The target is chloroplastic FAD synthetase 1 (RIBF1) from Arabidopsis thaliana: AEGLSPVAGGIVALGKFDALHIGHRELAIQAARIGTPYLLSFVGLAEVLGWKPRAPIVAKCDRKRVLSSWASYCGNIAPVEFEIEFASVRHLNPQQFVEKLSRELRVCGVVAGENYRFGYRASGDASELVRLCKDFGISAYIINSVMDKNQVSVNTEEEDSKSKERGQVSSTRVRHALAAGDVRYVTELLGRPHRVISRTRTQDLTSKRGRISLQTSSLLNLPPGNGVYKACSLIVGDKHPISCKVIVDTSNLYIETEEERFHNSDESQEFQLLGIEFG

The starting binder is a nanobody: ELQLVESGGGLVQAGGSLTVSCAASGFTFDEWAMGWSRQAPGKERELVAAIVAGGSTWYADTVKGRFTISRDNAKNTLYLQMNSLKPEDTAMYYCAAKPSYLAFDISEDRDYWGQGTQVTVSG

The two are predicted to dock like this:
């Protein structure tokens, strides 16, 4: 299809997809019920806005694996992430943004959360998105926020119920839970165990009888807070996971396994990617 | 560099009113989404009011109708007017900030916070 964008005819989920949490997954599921699902992501924000970048929740190299895992929820079609340079859209007002979706990107529809804001100075809201999409011939679907564990509870005096106080699933909540070391709660928010990726020199995989030491500077995404995590898995390449204990401190991450060895992989490569799943 | 300094907290009786303010510096205030988060003892920090660069606001259900957020972009100052205060409003109140960019959820908590100002509601 010459002249067509990669998302032409698709249904794009709109949002900030930093965590790929279950709220983000719900947007993708709803898009897939309508058509071919895409996530529209913005890149380059820190550079344009002049802020200090934060460690990502999901390593860039791991995002495709996560999205592929959503295929079973999306009619066996994994959603595809489409990236737009933030600088190129930063100053578009709401109408201009929807015009870009319709005329340049040629999307058939959009899915967004009820609290979505867009356009220059965040001047557009979900109701304006619906109105503008109608004007440009695009379907628009507004999705209610996903709540953690609080879907069935009518607040009838359960003072000890944590689900009563948890509320909306969000990337901020994921970051707080990670910092607290609450990897079980992180798993609930993400709908999957949190996976940390390390780009590790092969020589640093040398161990003393099943113990590997990594510097936190080698991590490509946000680890949980300092602590000891007993129910973890180490993933090396395509091999099956190895059960392990992980100790996280400020400077280092230590991986201890009962299995004698997995550090004698192909030494022709100077670096390897390791996956560490918590919980 | 980026600074958010809250003031105006204090002790107030239930049913009373209080205004807290936040002086901001070190960023382009008029292009950022601002908000007020609060944290009561033993609870997680929660966003209770938000205002985006374009002036649109959002309020948590627990404060809607009682709290009013506003901003003065010329003075780089954020305000929260709190009326009809209840004991459950007792918390540390944090000025909160997030760069405004396309495609965000106004009700999600912010990326930066100040040191907070204590609001205590007695009675």
């Amino acid at each position: 299809a010459e002249g067509l964008s990669p998302v032409a005819g698709g249904i794009v989920a709109l949002g900030k997809f930093d965590a790929l949490h279950i709220g983000h997954r719900e947007l993708a599921i709803q898009a897939a019920r309508i058509g071919t699902p895409y996530l529209l992501s913005f890149v380059g924000l820190a550079e344009v806005l002049g802020w200090k970048p934060r460690a990502p929740i999901v390593a860039k190299c791991d995002r495709k694996r996560v999205l592929s895992s959503w295929a079973s929820y999306c009619g066996n079609i994994a959603p595809v992430e489409f990236e737009i340079e933030f600088a190129s859209v930063r100053h578009l007002n709401p109408q201009q943004f929807v015009e870009k979706l319709s005329r340049e990107l040629r999307v058939c529809g959009v899915v967004a959360g009820e609290n979505y804001r867009f356009g220059y100075r965040a001047s557009g809201d979900a109701s304006e998105l619906v109105r503008l999409c109608k004007d440009f011939g695009i379907s628009a679907y507004i999705i209610n926020s996903v709540m953690d564990k609080n879907q069935v509870s009518v607040n009838t005096e359960e003072e000890d119920s944590k689900s009563k106080e948890r509320g909306q699933v969000s990337s901020t909540r994921v970051r707080h839970a990670l910092a607290a070391g609450d990897v079980r709660y992180v798993t609930e928010l993400l709908g999957r165990p949190h996976r940390v990726i390390s780009r590790t020199r092969t020589q640093d995989l040398t161990s003393k009888r099943g113990r590997i030491s990594l510097q936190t500077s080698s991590l490509l995404n946000l680890p949980p807070g300092n602590g000891v995590y007993k129910a973890c898995s180490l993933i090396v390449g395509d091999k099956h996971p190895i059960s392990c204990k992980v100790i996280v401190d400020t400077s280092n991450l230590y991986i201890e396994t009962e299995e004698e060895r997995f550090h004698n992989s192909d030494e022709s490569q100077e670096f390897q990617l390791l996956g560490i799943e918590f919980g | 560099e980026l600074q958010l300094v809250e003031s105006g907290g204090g002790l107030v009786q239930a049913g009373g009113s209080l205004t807290v303010s936040c002086a901001a510096s070190g960023f382009t205030f008029d292009e950022w989404a601002m908000g007020w988060s609060r944290q009561a003892p033993g609870k997680e920090r929660e966003l209770v009011a938000a205002i985006v660069a374009g002036g649109s606001t959002w309020y948590a259900d627990t404060v809607k109708g009682r709290f009013t957020i506003s901003r003065d972009n010329a003075k780089n100052t954020l305000y929260l007017q709190m009326n009809s205060l209840k004991p459950e409003d007792t918390a540390m109140y944090y000025c909160a900030a997030k760069p405004s960019y396309l495609a965000f959820d106004i009700s999600e908590d912010r990326d930066y916070w100040g040191q907070g100002t204590q609001v205590t509601v007695s009675g």

The nanobody's third binding loop, CDR3, lies against a hydrophobic patch that includes target Phe42, Leu49, Trp51 and Phe86, and pairs backbones with target Asn115 and Arg117. CDR2 meets the target loop carrying Arg121 and Ala122, with CDR1 alongside. Numbering is sequential along each chain and follows no antibody scheme.

All structures and binding effects here are computed, not measured. Each variant is compared with the template, the best design so far.

## Variant 1: position 110

With binder Arg110 changed to Asn, the predicted hold on the target stays about the same. Arginine has no steady contact, while asparagine's backbone hydrogen-bonds to target Arg54. Polar contacts come and go elsewhere, perhaps cancelling out, and the template is kept.

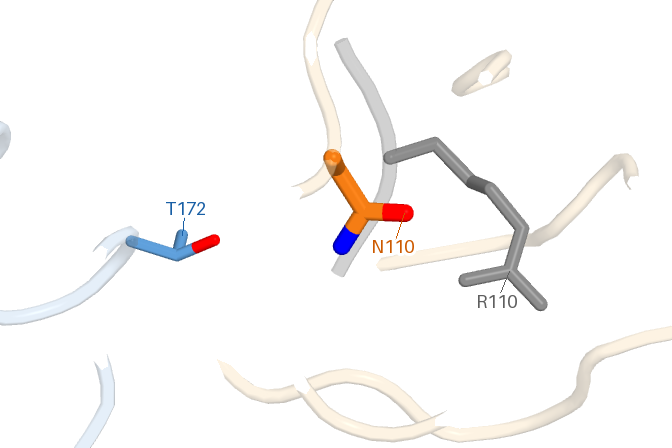
Arg110 to Asn near target Thr172, with the old side chain gray, the new one orange and the target blue. Each close-up shows one of several predicted models, with close polar atoms joined by dashes; the description keeps to bonds found in a majority of the models.

## Variant 2: position 53

As for Ala53 to Asp, this binder is predicted to bind more loosely. Alanine rests against target Arg121 and hydrogen-bonds to it through its own backbone. Aspartate might seem a natural partner for arginine, but the variant cannot be placed reliably, so contacts cannot explain the loss.

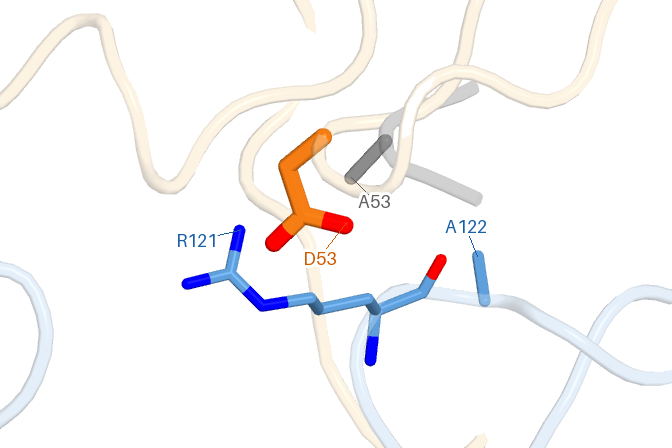
Ala53 to Asp beside target Arg121 and Ala122.

## Variant 3: position 110

When binder Arg110 is mutated to Tyr, predicted binding strengthens greatly, and this becomes the template. The previously unengaged position now makes a backbone hydrogen bond to target Thr172. The pose shifts, and binder Asp109 gains hydrogen bonds to target Ser171. The ring has no evident partner, so its benefit is probably indirect.

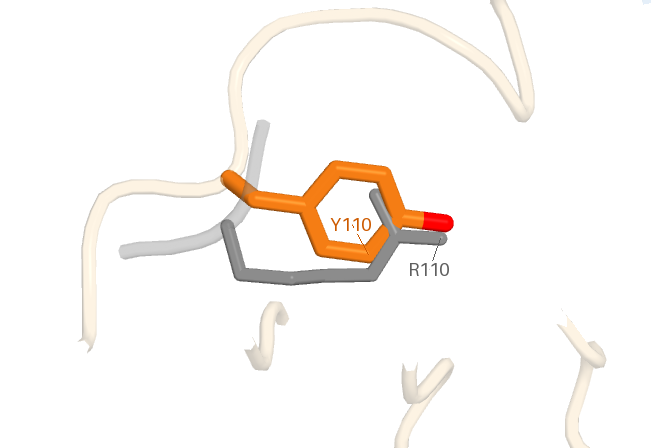
Arg110 to Tyr, with no target residue close enough to draw.

## Variant 4: positions 26, 54 and 56

Against the template, a binder with Gly26 to Met, Gly54 to Gln and Ser56 to Tyr is predicted to be far worse. Position 26 has no steady contact either way. Gln54 trades glycine's backbone pairing with target Arg121 for packing, and Tyr56 likewise gives up serine's hydrogen bond to target Arg117. The pose shifts. Lost CDR2 hydrogen bonds are a plausible cause, though no mutation is isolated.

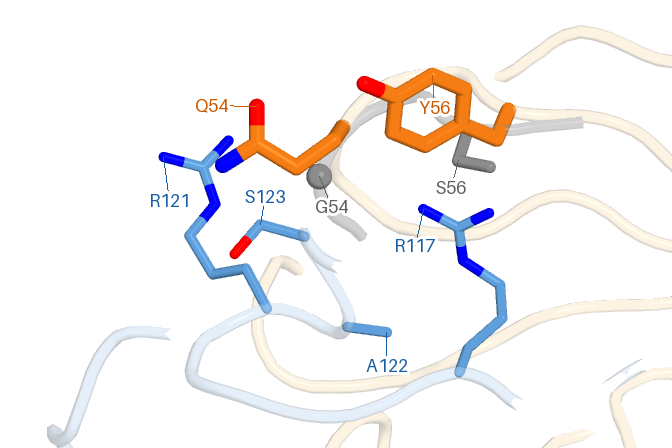
Gly54 to Gln and Ser56 to Tyr among target Arg117, Arg121, Ala122 and Ser123.

## Variant 5: positions 52 and 54

With Val52 to Trp and Gly54 to Glu present, the binder's hold is expected to loosen sharply. Trp52 extends valine's packing on target Ala122 to Arg117, with which Glu54 forms a salt bridge. Yet the pose moves, and binder positions 53 and 54 lose their backbone bonds to target Arg121, which may matter more than the additions.

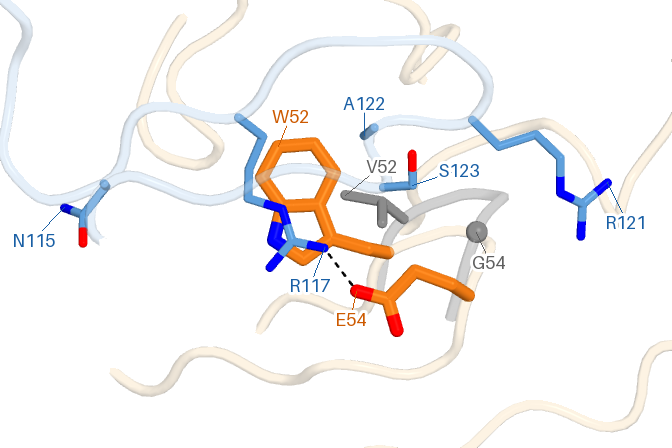
Val52 to Trp and Gly54 to Glu near target Arg117, Arg121 and Ala122.

## Variant 6: positions 52, 53 and 103

For Val52 to Thr, Ala53 to Ser and Ala103 to Gly on the binder, the prediction is tighter binding, and all three enter the template. Thr52 and Ser53 keep the earlier packing while their hydroxyls reach the target backbone, both at Arg121 and Thr52 also at Ala122. Gly103 pairs backbones with target Arg117, which alanine only grazes in the preceding template. Small residues seem to suit this exposed backbone, but the credit cannot be divided.

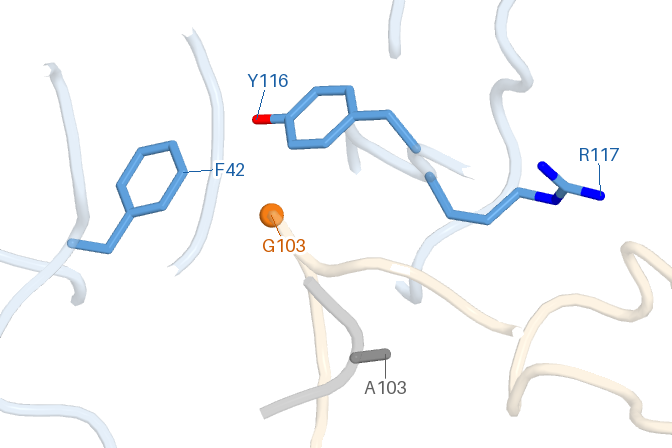
Ala103 to Gly near target Phe42, Tyr116 and Arg117, with the old binder laid onto the new pose.

## Variant 7: position 104

When binder Phe104 is mutated to Tyr, modelled binding weakens. Both residues pair backbones with target Arg117 and lie against target Ala122. Binder Asp109 loses a hydrogen bond to target Thr172, but the local contacts do not explain the cost of the added hydroxyl.

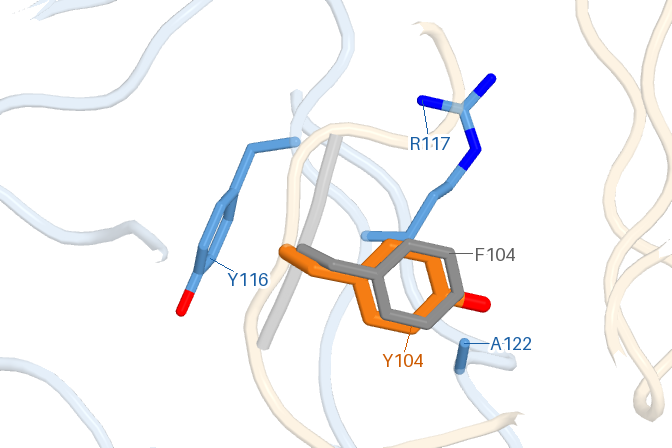
Phe104 to Tyr beside target Tyr116, Arg117 and Ala122.

## Variant 8: position 31

Compared with the template, binder Glu31 to Gln is computed to be about equivalent, and is not kept. Glutamate only brushes target Leu49, Arg90 and Arg121, and glutamine brushes the first two. The negative charge apparently contributes little in this pose.

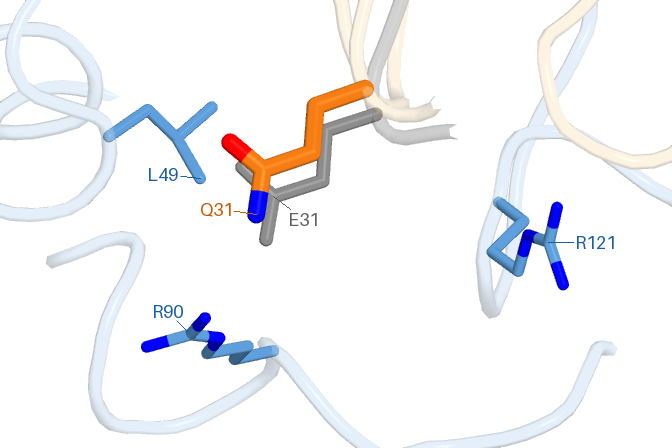
Glu31 to Gln near target Leu49, Arg90 and Arg121.

## Variant 9: position 31

Provided Glu31 to Phe is present, the binder's predicted hold tightens, and the mutation joins the template. Glancing contacts give way to packing against target Leu49. Since removing the charge with glutamine changes little, the gain probably comes from the ring covering hydrophobic surface.

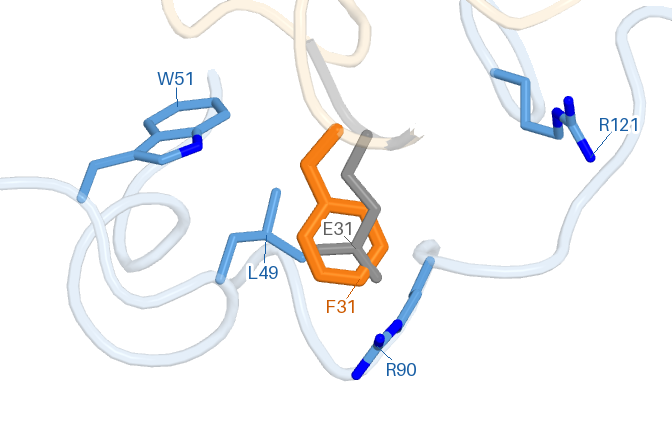
Glu31 to Phe among target Leu49, Trp51, Arg90 and Arg121.

## Variant 10: position 32

As for Trp32 to Phe, this binder is predicted to bind much like the template, which stays. Either ring only skims target Trp51, so the smaller aromatic seems an adequate substitute.

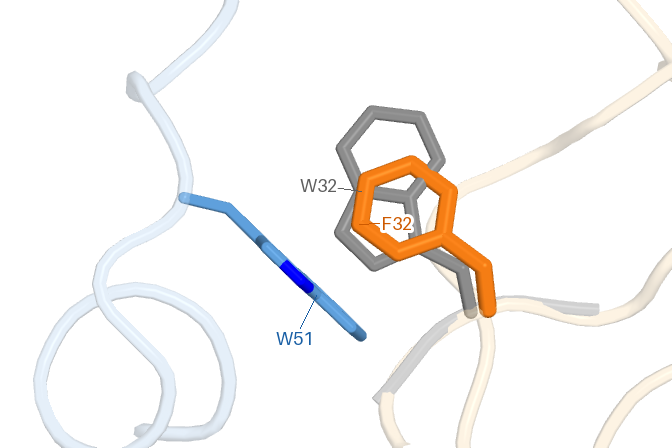
Trp32 to Phe beside target Trp51.

## Variant 11: position 103

When binder Gly103 is changed to Phe, binding is expected to weaken greatly. The ring reaches target Leu14, Phe42, Phe97, Tyr116 and Phe118, but glycine's backbone pairing with target Arg117 disappears. Binder Tyr101 also leaves target Leu49. Filling this hydrophobic pocket probably disturbs how the loop sits.

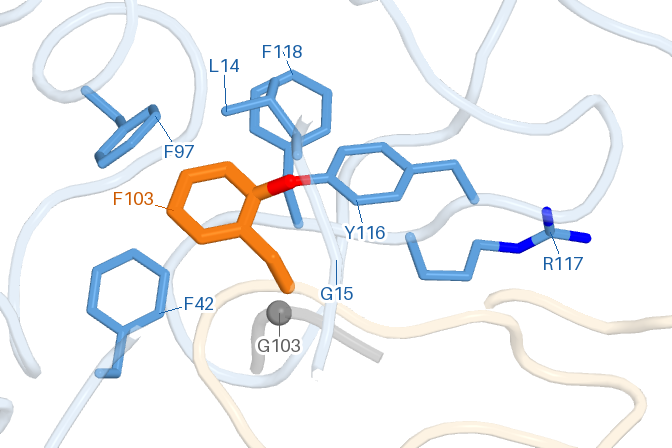
Gly103 to Phe among target Leu14, Phe42, Phe97, Tyr116, Arg117 and Phe118.

## Variant 12: positions 54, 101 and 104

Set against the template, binder Gly54 to Tyr, Tyr101 to Leu and Phe104 to Tyr give a far worse prediction. In a shifted pose, Tyr54 exchanges backbone pairing with target Arg121 for packing. Leu101 touches target Leu45 and Phe86 but lacks tyrosine's contacts with target Leu49, Trp51, Arg121 and Ala122. Tyr104 keeps its contacts, though it is unfavorable alone. All three may contribute.

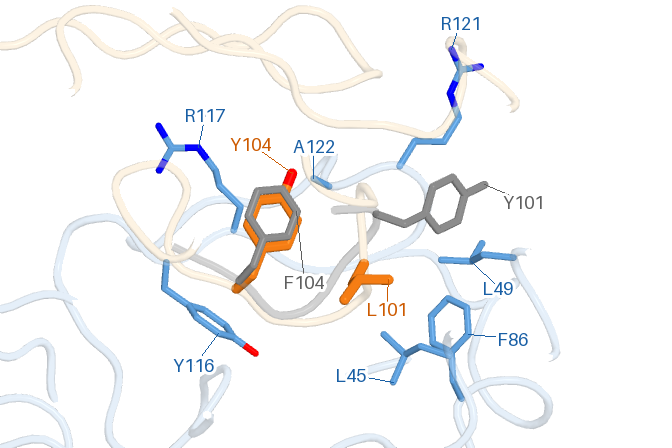
Tyr101 to Leu and Phe104 to Tyr near target Leu45, Leu49, Phe86, Arg117 and Ala122.

## Variant 13: position 32

With Trp32 to His in place, the binder's modelled hold loosens dramatically. Histidine packs and hydrogen-bonds with target Trp51, which tryptophan hardly reaches, but binder Phe31 loses target Leu49. Given that phenylalanine is tolerated, a hydrophobic ring at 32 may help position CDR1.

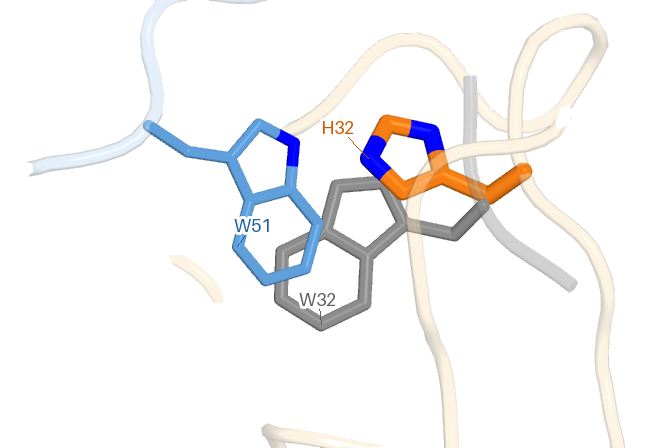
Trp32 to His beside target Trp51.

## Variant 14: positions 104, 106 and 109

For binder Phe104 to Lys, Ile106 to Glu and Asp109 to Asn, the prediction is much looser binding. In the template, Phe104 and Ile106 provide packing and pair backbones with target Arg117 and Asn115 respectively, while Asp109 hydrogen-bonds to target Thr172. No dependable pose emerges for the variant, so placing charges at two hydrophobic positions is only a possible cause.

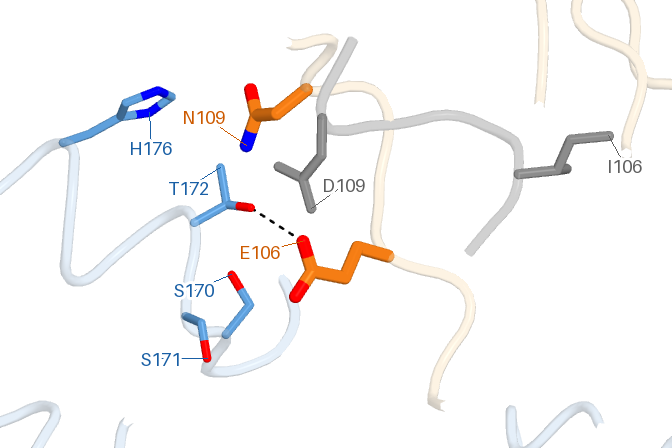
Asp109 to Asn and Ile106 to Glu near target Ser170, Ser171, Thr172 and His176, with the old binder laid onto the new pose.

## The best design and what the target wants

The best design carries Glu31 to Phe, Val52 to Thr, Ala53 to Ser, Ala103 to Gly and Arg110 to Tyr, and is predicted to bind far better than the start: ELQLVESGGGLVQAGGSLTVSCAASGFTFDFWAMGWSRQAPGKERELVAAITSGGSTWYADTVKGRFTISRDNAKNTLYLQMNSLKPEDTAMYYCAAKPSYLGFDISEDYDYWGQGTQVTVSG

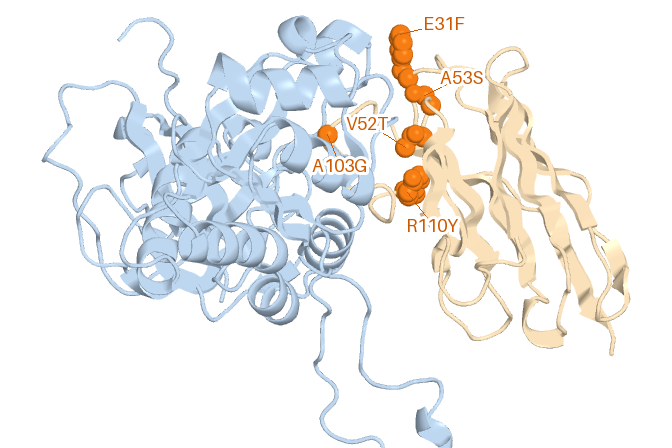
The final complex, with the target pale blue, the binder pale orange and side chains that differ from the start as orange spheres.

The predictions favor a binder that lies close along the target's backbone. In CDR2, that means small hydroxyl side chains at 52 and 53 and glycine at 54, facing target Arg121 and Ala122. In CDR3, Gly103, Phe104 and Ile106 pair with target Arg117 and Asn115, while polar Asp109 meets target Thr172. Binder Phe31, Tyr101 and Leu102 cover the hydrophobic patch, apparently with indirect support from a hydrophobic aromatic at 32 and tyrosine at 110.

The predictions disfavor histidine at binder position 32, aspartate at 53, a bulky ring at 103 and tyrosine at 104, as well as the tested combinations that replace Gly54 or put charges at 104 and 106. Above all, they argue against gaining side-chain contacts at the expense of backbone hydrogen bonds.